Researcher: The target is the chemotaxis protein CheW from Lachnospiraceae, possibly just one domain of it: MPSENTKTVLCIPGRNRRCAIEFPYIKEICKDMVMSPIPCLPAYFAGVCNYKGTVVPIAYLEEPGLPKEGEEQKNIIVILQYQKYSFGILTDQEPFLTEATPDNQIKGPEKSETGLWMEKEYYMCQDGLYFLLDLEGTVKKMVQK

The starting design is an 84-residue minibinder: GEEYEFEFSEEDIKEARELKEKIQKAIDEGNKEEARKVIKELRKKGRKIAKKNFKFEDAEFLAYIFDLAIDEIKEMLELVEENQ

This is the structural model for those sequences.
């Protein structure tokens, strides 16, 4: 039986914000990439990086927690692509792949106006609630002002 | 395309940081007129940094990102006004 209502998503875990991203938007998961901070950006932007000759802005989903003494800070950047625009999400949590299906979809608030990242659907996974990133809506918000 | 690396001048970084500190100080003191004035300066500085350091298309995209930062600060000022 074909699973036409099933989406493969990359899930970025977090304490307060958990984001699911449709797999076709994922370009690469990068570790130990060098970032250049820009002090003019808001706190949720960590900076910019040079990804294969392209300037990519890097943002958080939520501010990272302080590492405990003796623990290494993970710097994982998930590179997204929508049309000609590339974005990065910085996380200290290991992303994982799963399937978003009608069986784990739940109703959430419509037309959320939360921050930078637009949300469109909600899925319950074993570790909590994930919003599905509305990347088209997010990019339109950024470039149409 | 070719890979390139970019460096921001120490002067630009220092000036941008000082502007952000001035905005925070003005907000802490309740001086909304000063905060709005410095926000305009920060917008100009951010767009100038983008044009100086990046190719045209990248600079245009980063200018939109800086405008989002400015809109965030304006929303904070409006919330302070509503708490009266």

What is the site like?

Modeller: It takes in target strands around Val48, Val55 and Phe87, loops including Ser36 to Pro42, and a helical stretch from Lys141 to Val143. Every structure and binding effect discussed here comes from computation, not measurement. The starting design cannot be placed reliably on the target, so its residues have no dependable contacts.

Researcher: What happens with p.Phe54Ile, in a binder loop, and p.Phe61Arg, in helix 3?

Modeller: Neither phenylalanine has a known partner. The mutant scores below the start, which remains the working design. Its placement is also uncertain, so contacts cannot explain the effect of losing these rings.

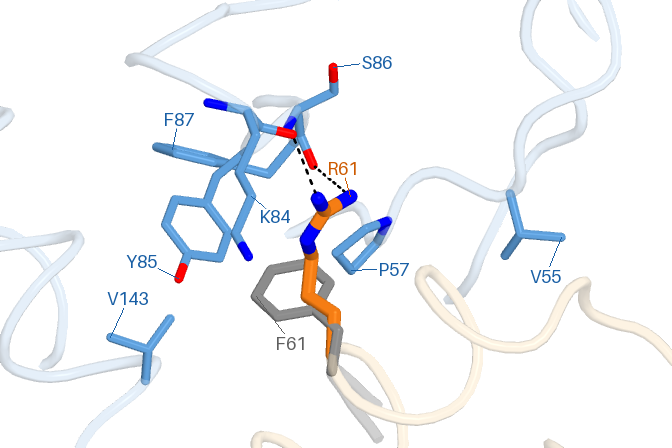
p.Phe61Arg with target Pro57, Tyr85 and Phe87; close-ups show the old side chain in gray, the new in orange and target residues in blue. Only one of the repeated predictions is pictured each time, with dashes for its possible hydrogen bonds; the text counts only contacts that most of the models share.

Researcher: And p.Ala16Met in helix 1, with p.Glu72Gln in helix 3?

Modeller: Again there are no established contacts to lose. The pair is expected to hurt and is dropped. One mutation adds bulk and the other removes a charge, but their effects cannot be separated.

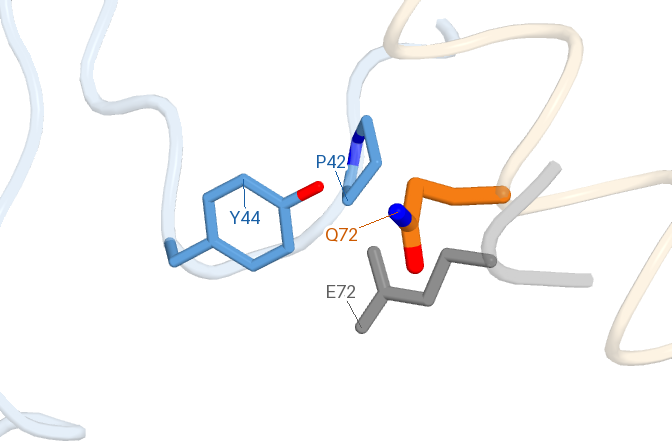
p.Glu72Gln with target Pro42 and Tyr44.

Researcher: What about p.Glu2Pro, in the N-terminal loop?

Modeller: Glu2 has no identifiable partner. Predicted binding is essentially unchanged, so glutamate stays. Proline restricts the backbone, but the binder remains unsettled.

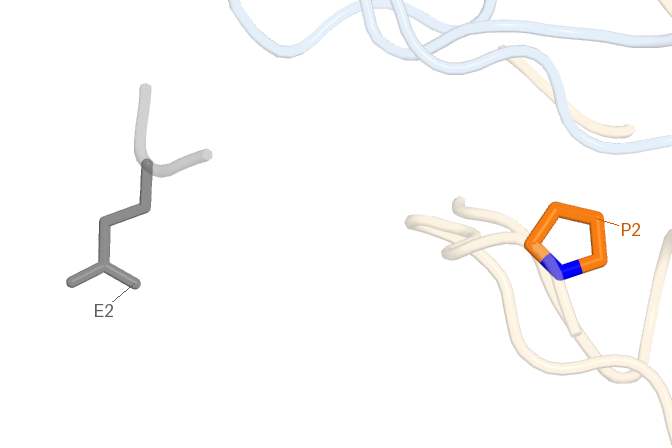
p.Glu2Pro, with the old binder overlaid on the new pose and no target residue near enough to draw.

Researcher: Take p.Glu3Asn with p.Phe6Val, in the same loop.

Modeller: Neither original residue can be assigned a contact. The mutant scores level with the start and is not kept. Removing a charge and a ring yields no clear binding mode.

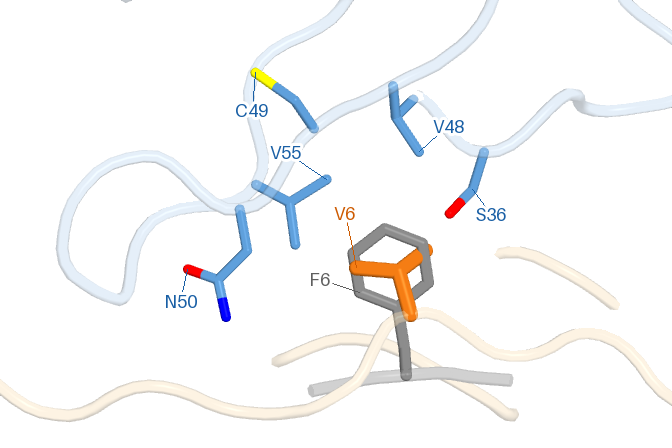
p.Phe6Val with target Ser36, Val48 and Asn50.

Researcher: How does p.Glu3Gln fare with p.Leu62Lys, in helix 3?

Modeller: The partners of Glu3 and Leu62 are undefined. This mutant is inferior by the score and is set aside. Charging a hydrophobic position could be costly, though no trustworthy structure supports that guess.

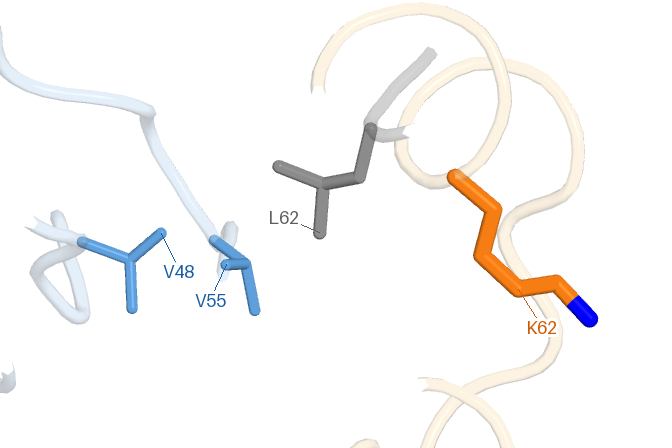
p.Leu62Lys with target Val48 and Val55.

Researcher: And p.Glu3Asp alone?

Modeller: Starting from the same unplaced glutamate, predicted binding hardly moves. Aspartate keeps the charge on a shorter side chain, the docking stays ambiguous, and Glu3 is retained.

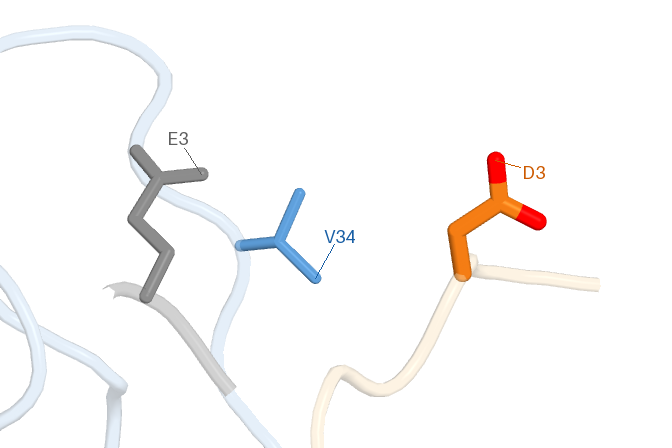
p.Glu3Asp with target Val34, the old binder overlaid on the new pose.

Researcher: What about p.Lys45Leu in helix 2, with p.Asp58Phe in helix 3?

Modeller: Neither charged residue has a dependable contact. The mutant is predicted to bind worse and is discarded. The added hydrophobic surface brings no definite interface, and the cause is unclear.

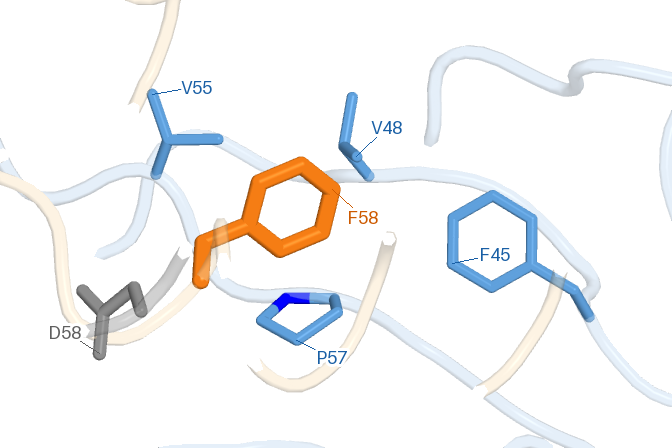
p.Asp58Phe with target Phe45, Val48, Val55 and Pro57, the old binder overlaid on the new pose.

Researcher: Consider p.Arg17Val in helix 1, with p.Glu72Phe.

Modeller: What Arg17 and Glu72 touch is unknown. Predicted binding is reduced, so both stay. Valine suits helices less well than arginine, but without a settled complex that explanation is speculative.

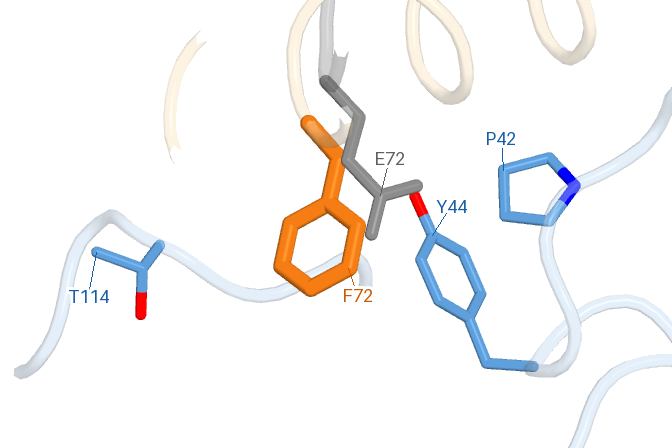
p.Glu72Phe with target Pro42, Tyr44 and Thr114.

Researcher: And p.Phe6Leu with p.Glu72Ser?

Modeller: Both original residues lack assigned partners. The mutant scores below the start, still has no reliable placement, and is dropped. Every mutant so far that replaces Glu72 falls behind, though each carries another mutation too.

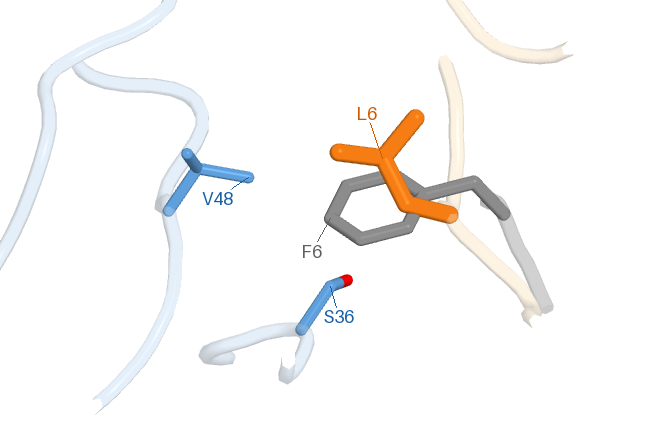
p.Phe6Leu with target Ser36 and Val48, the old binder overlaid on the new pose.

Researcher: What do p.Ile13Tyr in helix 1 and p.Leu68Phe in helix 3 do?

Modeller: Neither aliphatic residue has a defined contact. The mutant is predicted to bind better and becomes the working design, now with a definite pose. Tyr13 lies against target Pro37 and Pro39 and hydrogen-bonds to the Pro37 backbone. Phe68 rests on target Leu116, Lys141 and Met142. Aromatic rings suit proline faces and hydrophobic patches, so these may anchor separate parts of the site, although neither earns the credit alone.

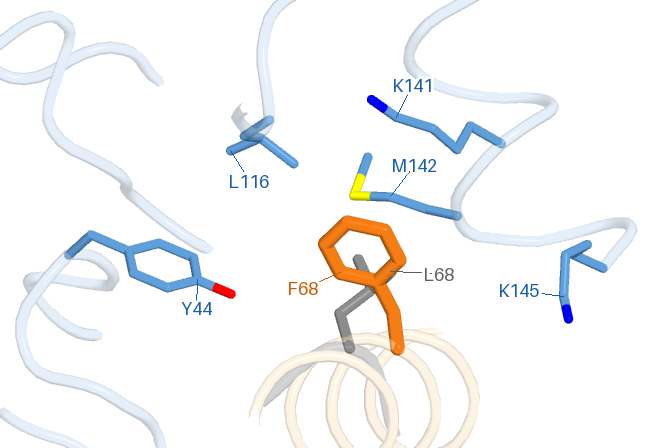
p.Leu68Phe with target Leu116, Lys141 and Met142.

Researcher: From there, what about p.Gly1Asn?

Modeller: Gly1, at the tip of the binder, makes no persistent contact. Predicted binding is about the same, and the mutation is not kept. Asparagine finds no lasting partner either, as might be expected at a free chain end.

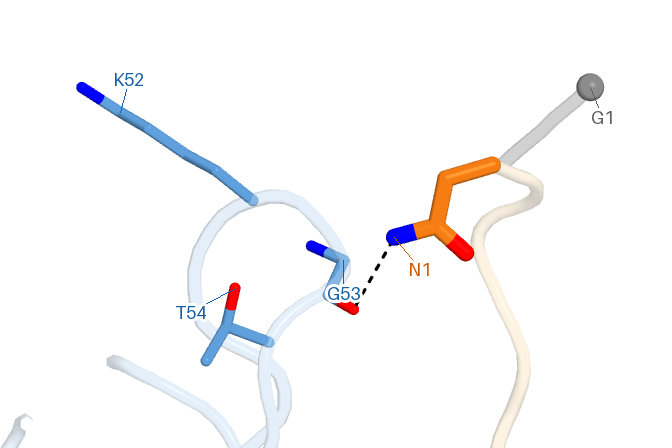
p.Gly1Asn with target Lys52, Gly53 and Thr54, the old binder overlaid on the new pose.

Researcher: And p.Tyr4Ala with p.Phe6Val, in the N-terminal loop?

Modeller: Tyr4 only grazes target Asn50. Phe6 sits against target Asn50 and Val55, with a backbone hydrogen bond to Ser36. The mutant is superior by the score, and both mutations carry forward. Ala4 gains a backbone hydrogen bond to Asn50, while Val6 keeps the Ser36 bond and nestles against Val48 and Asn50. Binder Phe54 loses touch with target Ile38. Smaller side chains may let the loop lie closer to the target. The earlier mutant with Val6 had a different companion mutation and no settled pose, so it cannot apportion the gain.

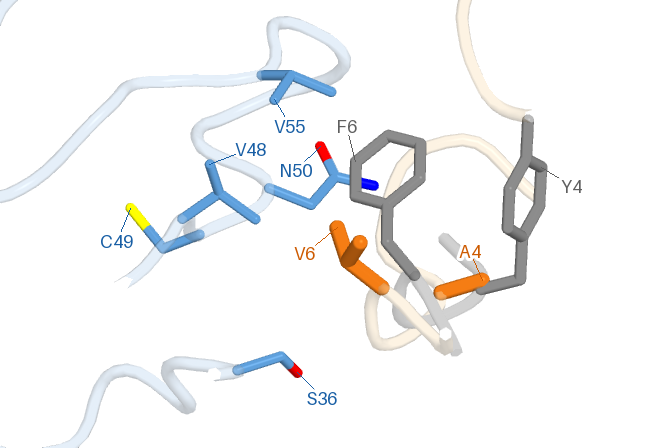
p.Tyr4Ala and p.Phe6Val with target Ser36, Val48, Asn50 and Val55.

Researcher: What happens with p.Phe8Ile, further along that loop, and p.Asp71Gln in helix 3?

Modeller: Phe8 covers target Pro37, Ile38, Pro39 and Val48, whereas Asp71 has no regular partner. The pair is expected to hurt, and the working design stands. Ile8 only brushes Pro37 and Ile38, and Gln71 engages nothing consistently. Binder Val6 picks up packing against target Ser36, apparently too little to compensate. Losing the broad ring is the likelier cause, though it is not isolated.

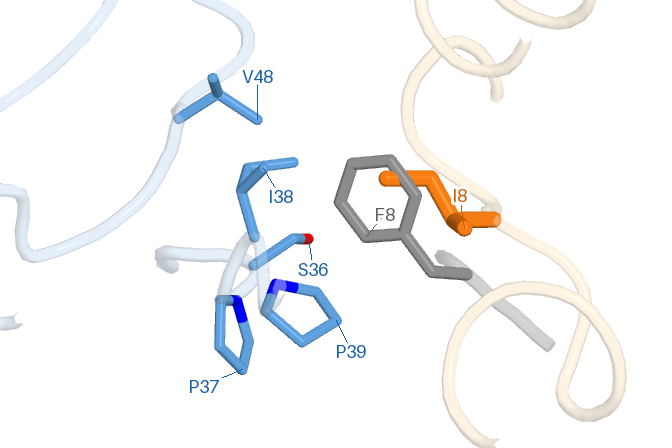
p.Phe8Ile with target Pro37, Ile38, Pro39 and Val48.

Researcher: And p.Glu2Asn?

Modeller: Glu2 now has a backbone hydrogen bond to target Asn50. The mutant scores about even with the working design, so Glu2 stays. Asn2 holds no steady contact, which suggests that this bond near the chain end contributes little.

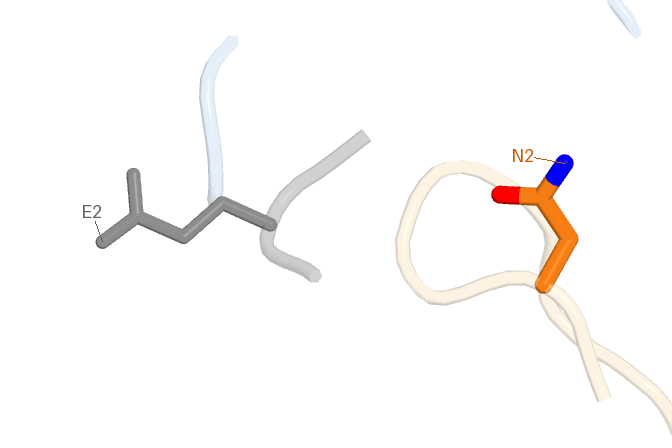
p.Glu2Asn, with the old binder overlaid on the new pose and no target residue near enough to draw.

Researcher: What about p.Leu62Asp, in helix 3?

Modeller: Leu62 leans on target Ile38. Predicted binding is sharply reduced, and the mutation is rejected. The binder no longer has a reliable placement. A carboxylate pressed against isoleucine would probably give up water without finding a polar partner. The earlier mutant with lysine here also fits a need for a nonpolar residue.

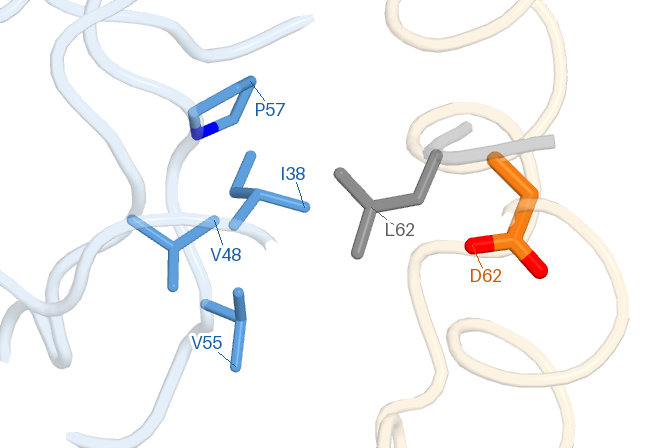
p.Leu62Asp with target Ile38, Val48, Val55 and Pro57.

Researcher: Take p.Gly1Asn together with p.Asp71Arg.

Modeller: Gly1 now skims target Asn50, and Asp71 still has no stable contact. This mutant scores above the working design and replaces it. Asn1 likewise only skims Asn50, but Arg71 hydrogen-bonds to the backbone of target Lys141, and binder Phe68 adds contact with target Phe45. Arginine may reach a carbonyl that aspartate cannot donate to and the shorter glutamine misses. Since p.Gly1Asn alone was neutral on an earlier design, Arg71 is the more plausible contributor.

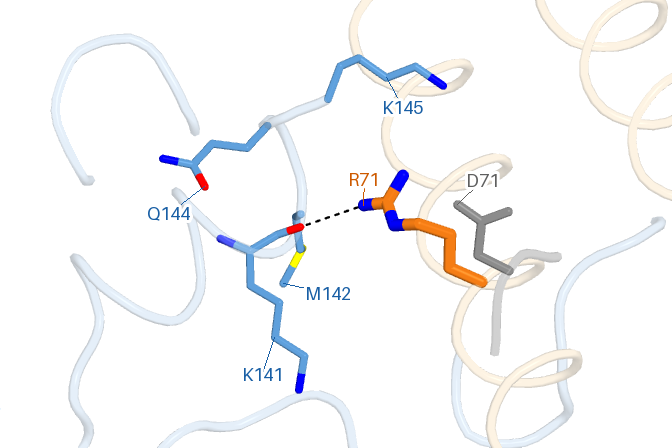
p.Asp71Arg with target Lys141, Met142, Gln144 and Lys145.

Researcher: How about p.Val6Tyr with p.Phe54Asp, both in loops?

Modeller: Val6 contacts target Val48 and Asn50 and has its backbone bond to Ser36. Phe54 rests against target Val55. The mutant is predicted to bind far worse and is discarded, with its position on the target now uncertain. Tyrosine may crowd the loop, although phenylalanine was accommodated there, and aspartate brings a charge to a hydrophobic contact. Either or both could be responsible.

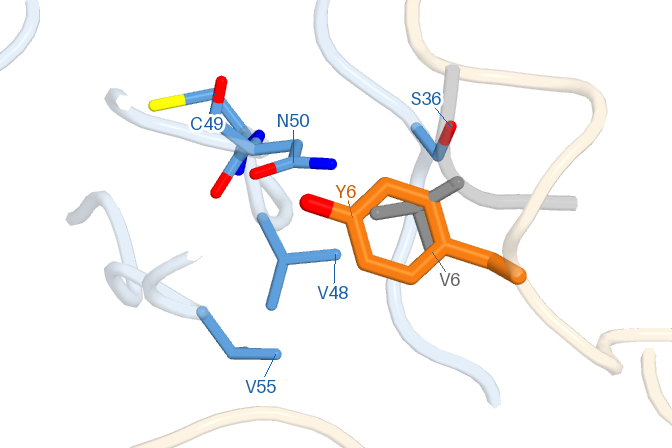
p.Val6Tyr with target Ser36, Val48, Asn50 and Val55.

Researcher: And p.Phe61Tyr, in helix 3?

Modeller: Phe61 sits among target Pro57, Tyr85, Phe87 and Val143. Predicted binding is improved, and the mutant becomes the working design. Tyr61 no longer contacts Phe87, but keeps the others and hydrogen-bonds to the backbone of target Ser86. Binder Asp58 and Leu62 also gain packing on target Thr54 and Val55, respectively. The hydroxyl probably adds a polar anchor while the ring preserves a fit that arginine, in the earlier mutant, may have lacked.

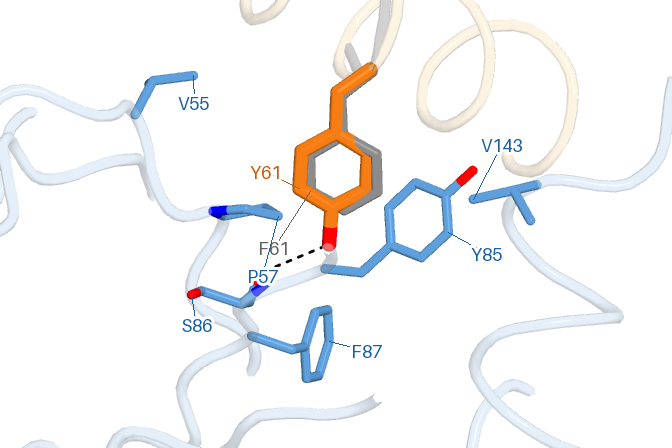
p.Phe61Tyr with target Pro57, Tyr85, Ser86, Phe87 and Val143.

Researcher: What about p.Ala16Leu in helix 1, with p.Phe66Val in helix 3?

Modeller: Ala16 touches target Pro39 and Cys40, and Phe66 lies against target Ile38, Cys40 and Leu41. The mutant is markedly inferior by the score and is not kept. No dependable pose remains. Leucine may be too big for the space at 16, as methionine may have been, while valine could leave a gap at 66. Their contributions cannot be separated.

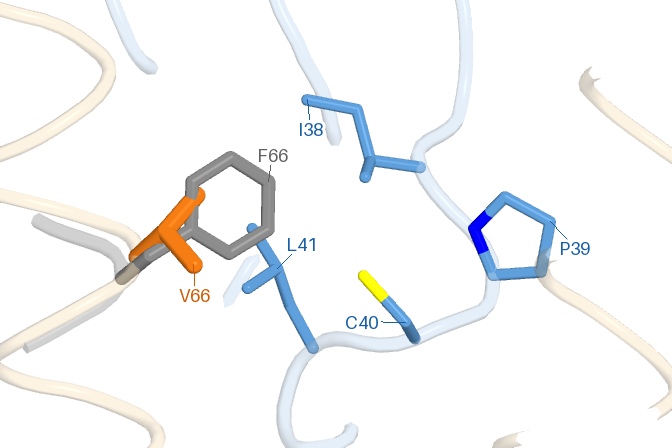
p.Phe66Val with target Ile38, Pro39, Cys40 and Leu41.

Researcher: Which design comes out best overall?

Modeller: The one combining p.Gly1Asn, p.Tyr4Ala, p.Phe6Val, p.Ile13Tyr, p.Phe61Tyr, p.Leu68Phe and p.Asp71Arg. It scores far above the start and has a confidently predicted interface: NEEAEVEFSEEDYKEARELKEKIQKAIDEGNKEEARKVIKELRKKGRKIAKKNFKFEDAEYLAYIFDFAIREIKEMLELVEENQ

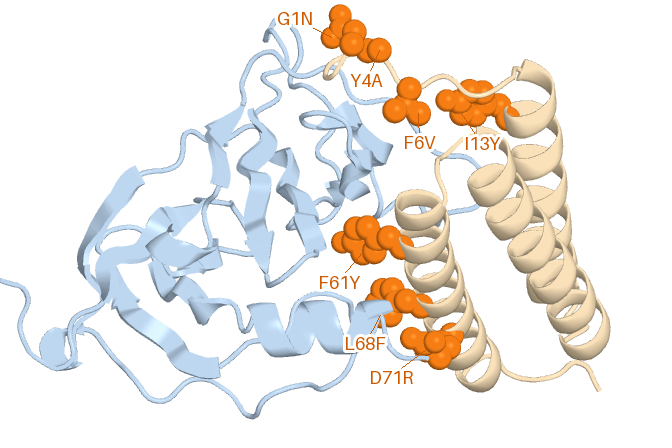
The final complex, with the target in pale blue, the binder in pale orange and side chains that differ from the start as orange spheres.

Researcher: So what does this target want from a binder?

Modeller: The predictions favor hydrophobic packing supported by hydrogen bonds to the target backbone. Around the target loop from Pro37 to Leu41, that means aromatic rings at binder positions 8, 13 and 66, a small Ala16 and a nonpolar Leu62. Along helix 3, Tyr61 fits against target Pro57, Tyr85 and Val143, while Ile65 and Phe68 cover target Phe45 and Met142. Binder Tyr13, Tyr61 and Arg71 supply polar groups that reach the backbone of target Pro37, Ser86 and Lys141, respectively. In the N-terminal loop, compact Ala4 and Val6 are favored together, with backbone bonds to target Asn50 and Ser36. The first three binder positions seem to matter little.

Above all, the predictions argue against a charge at binder position 62. More tentatively, because the evidence comes from paired mutations, they disfavor enlarging Ala16, putting tyrosine at 6, replacing Glu72, or giving up the rings at 8, 54, 61 and 66.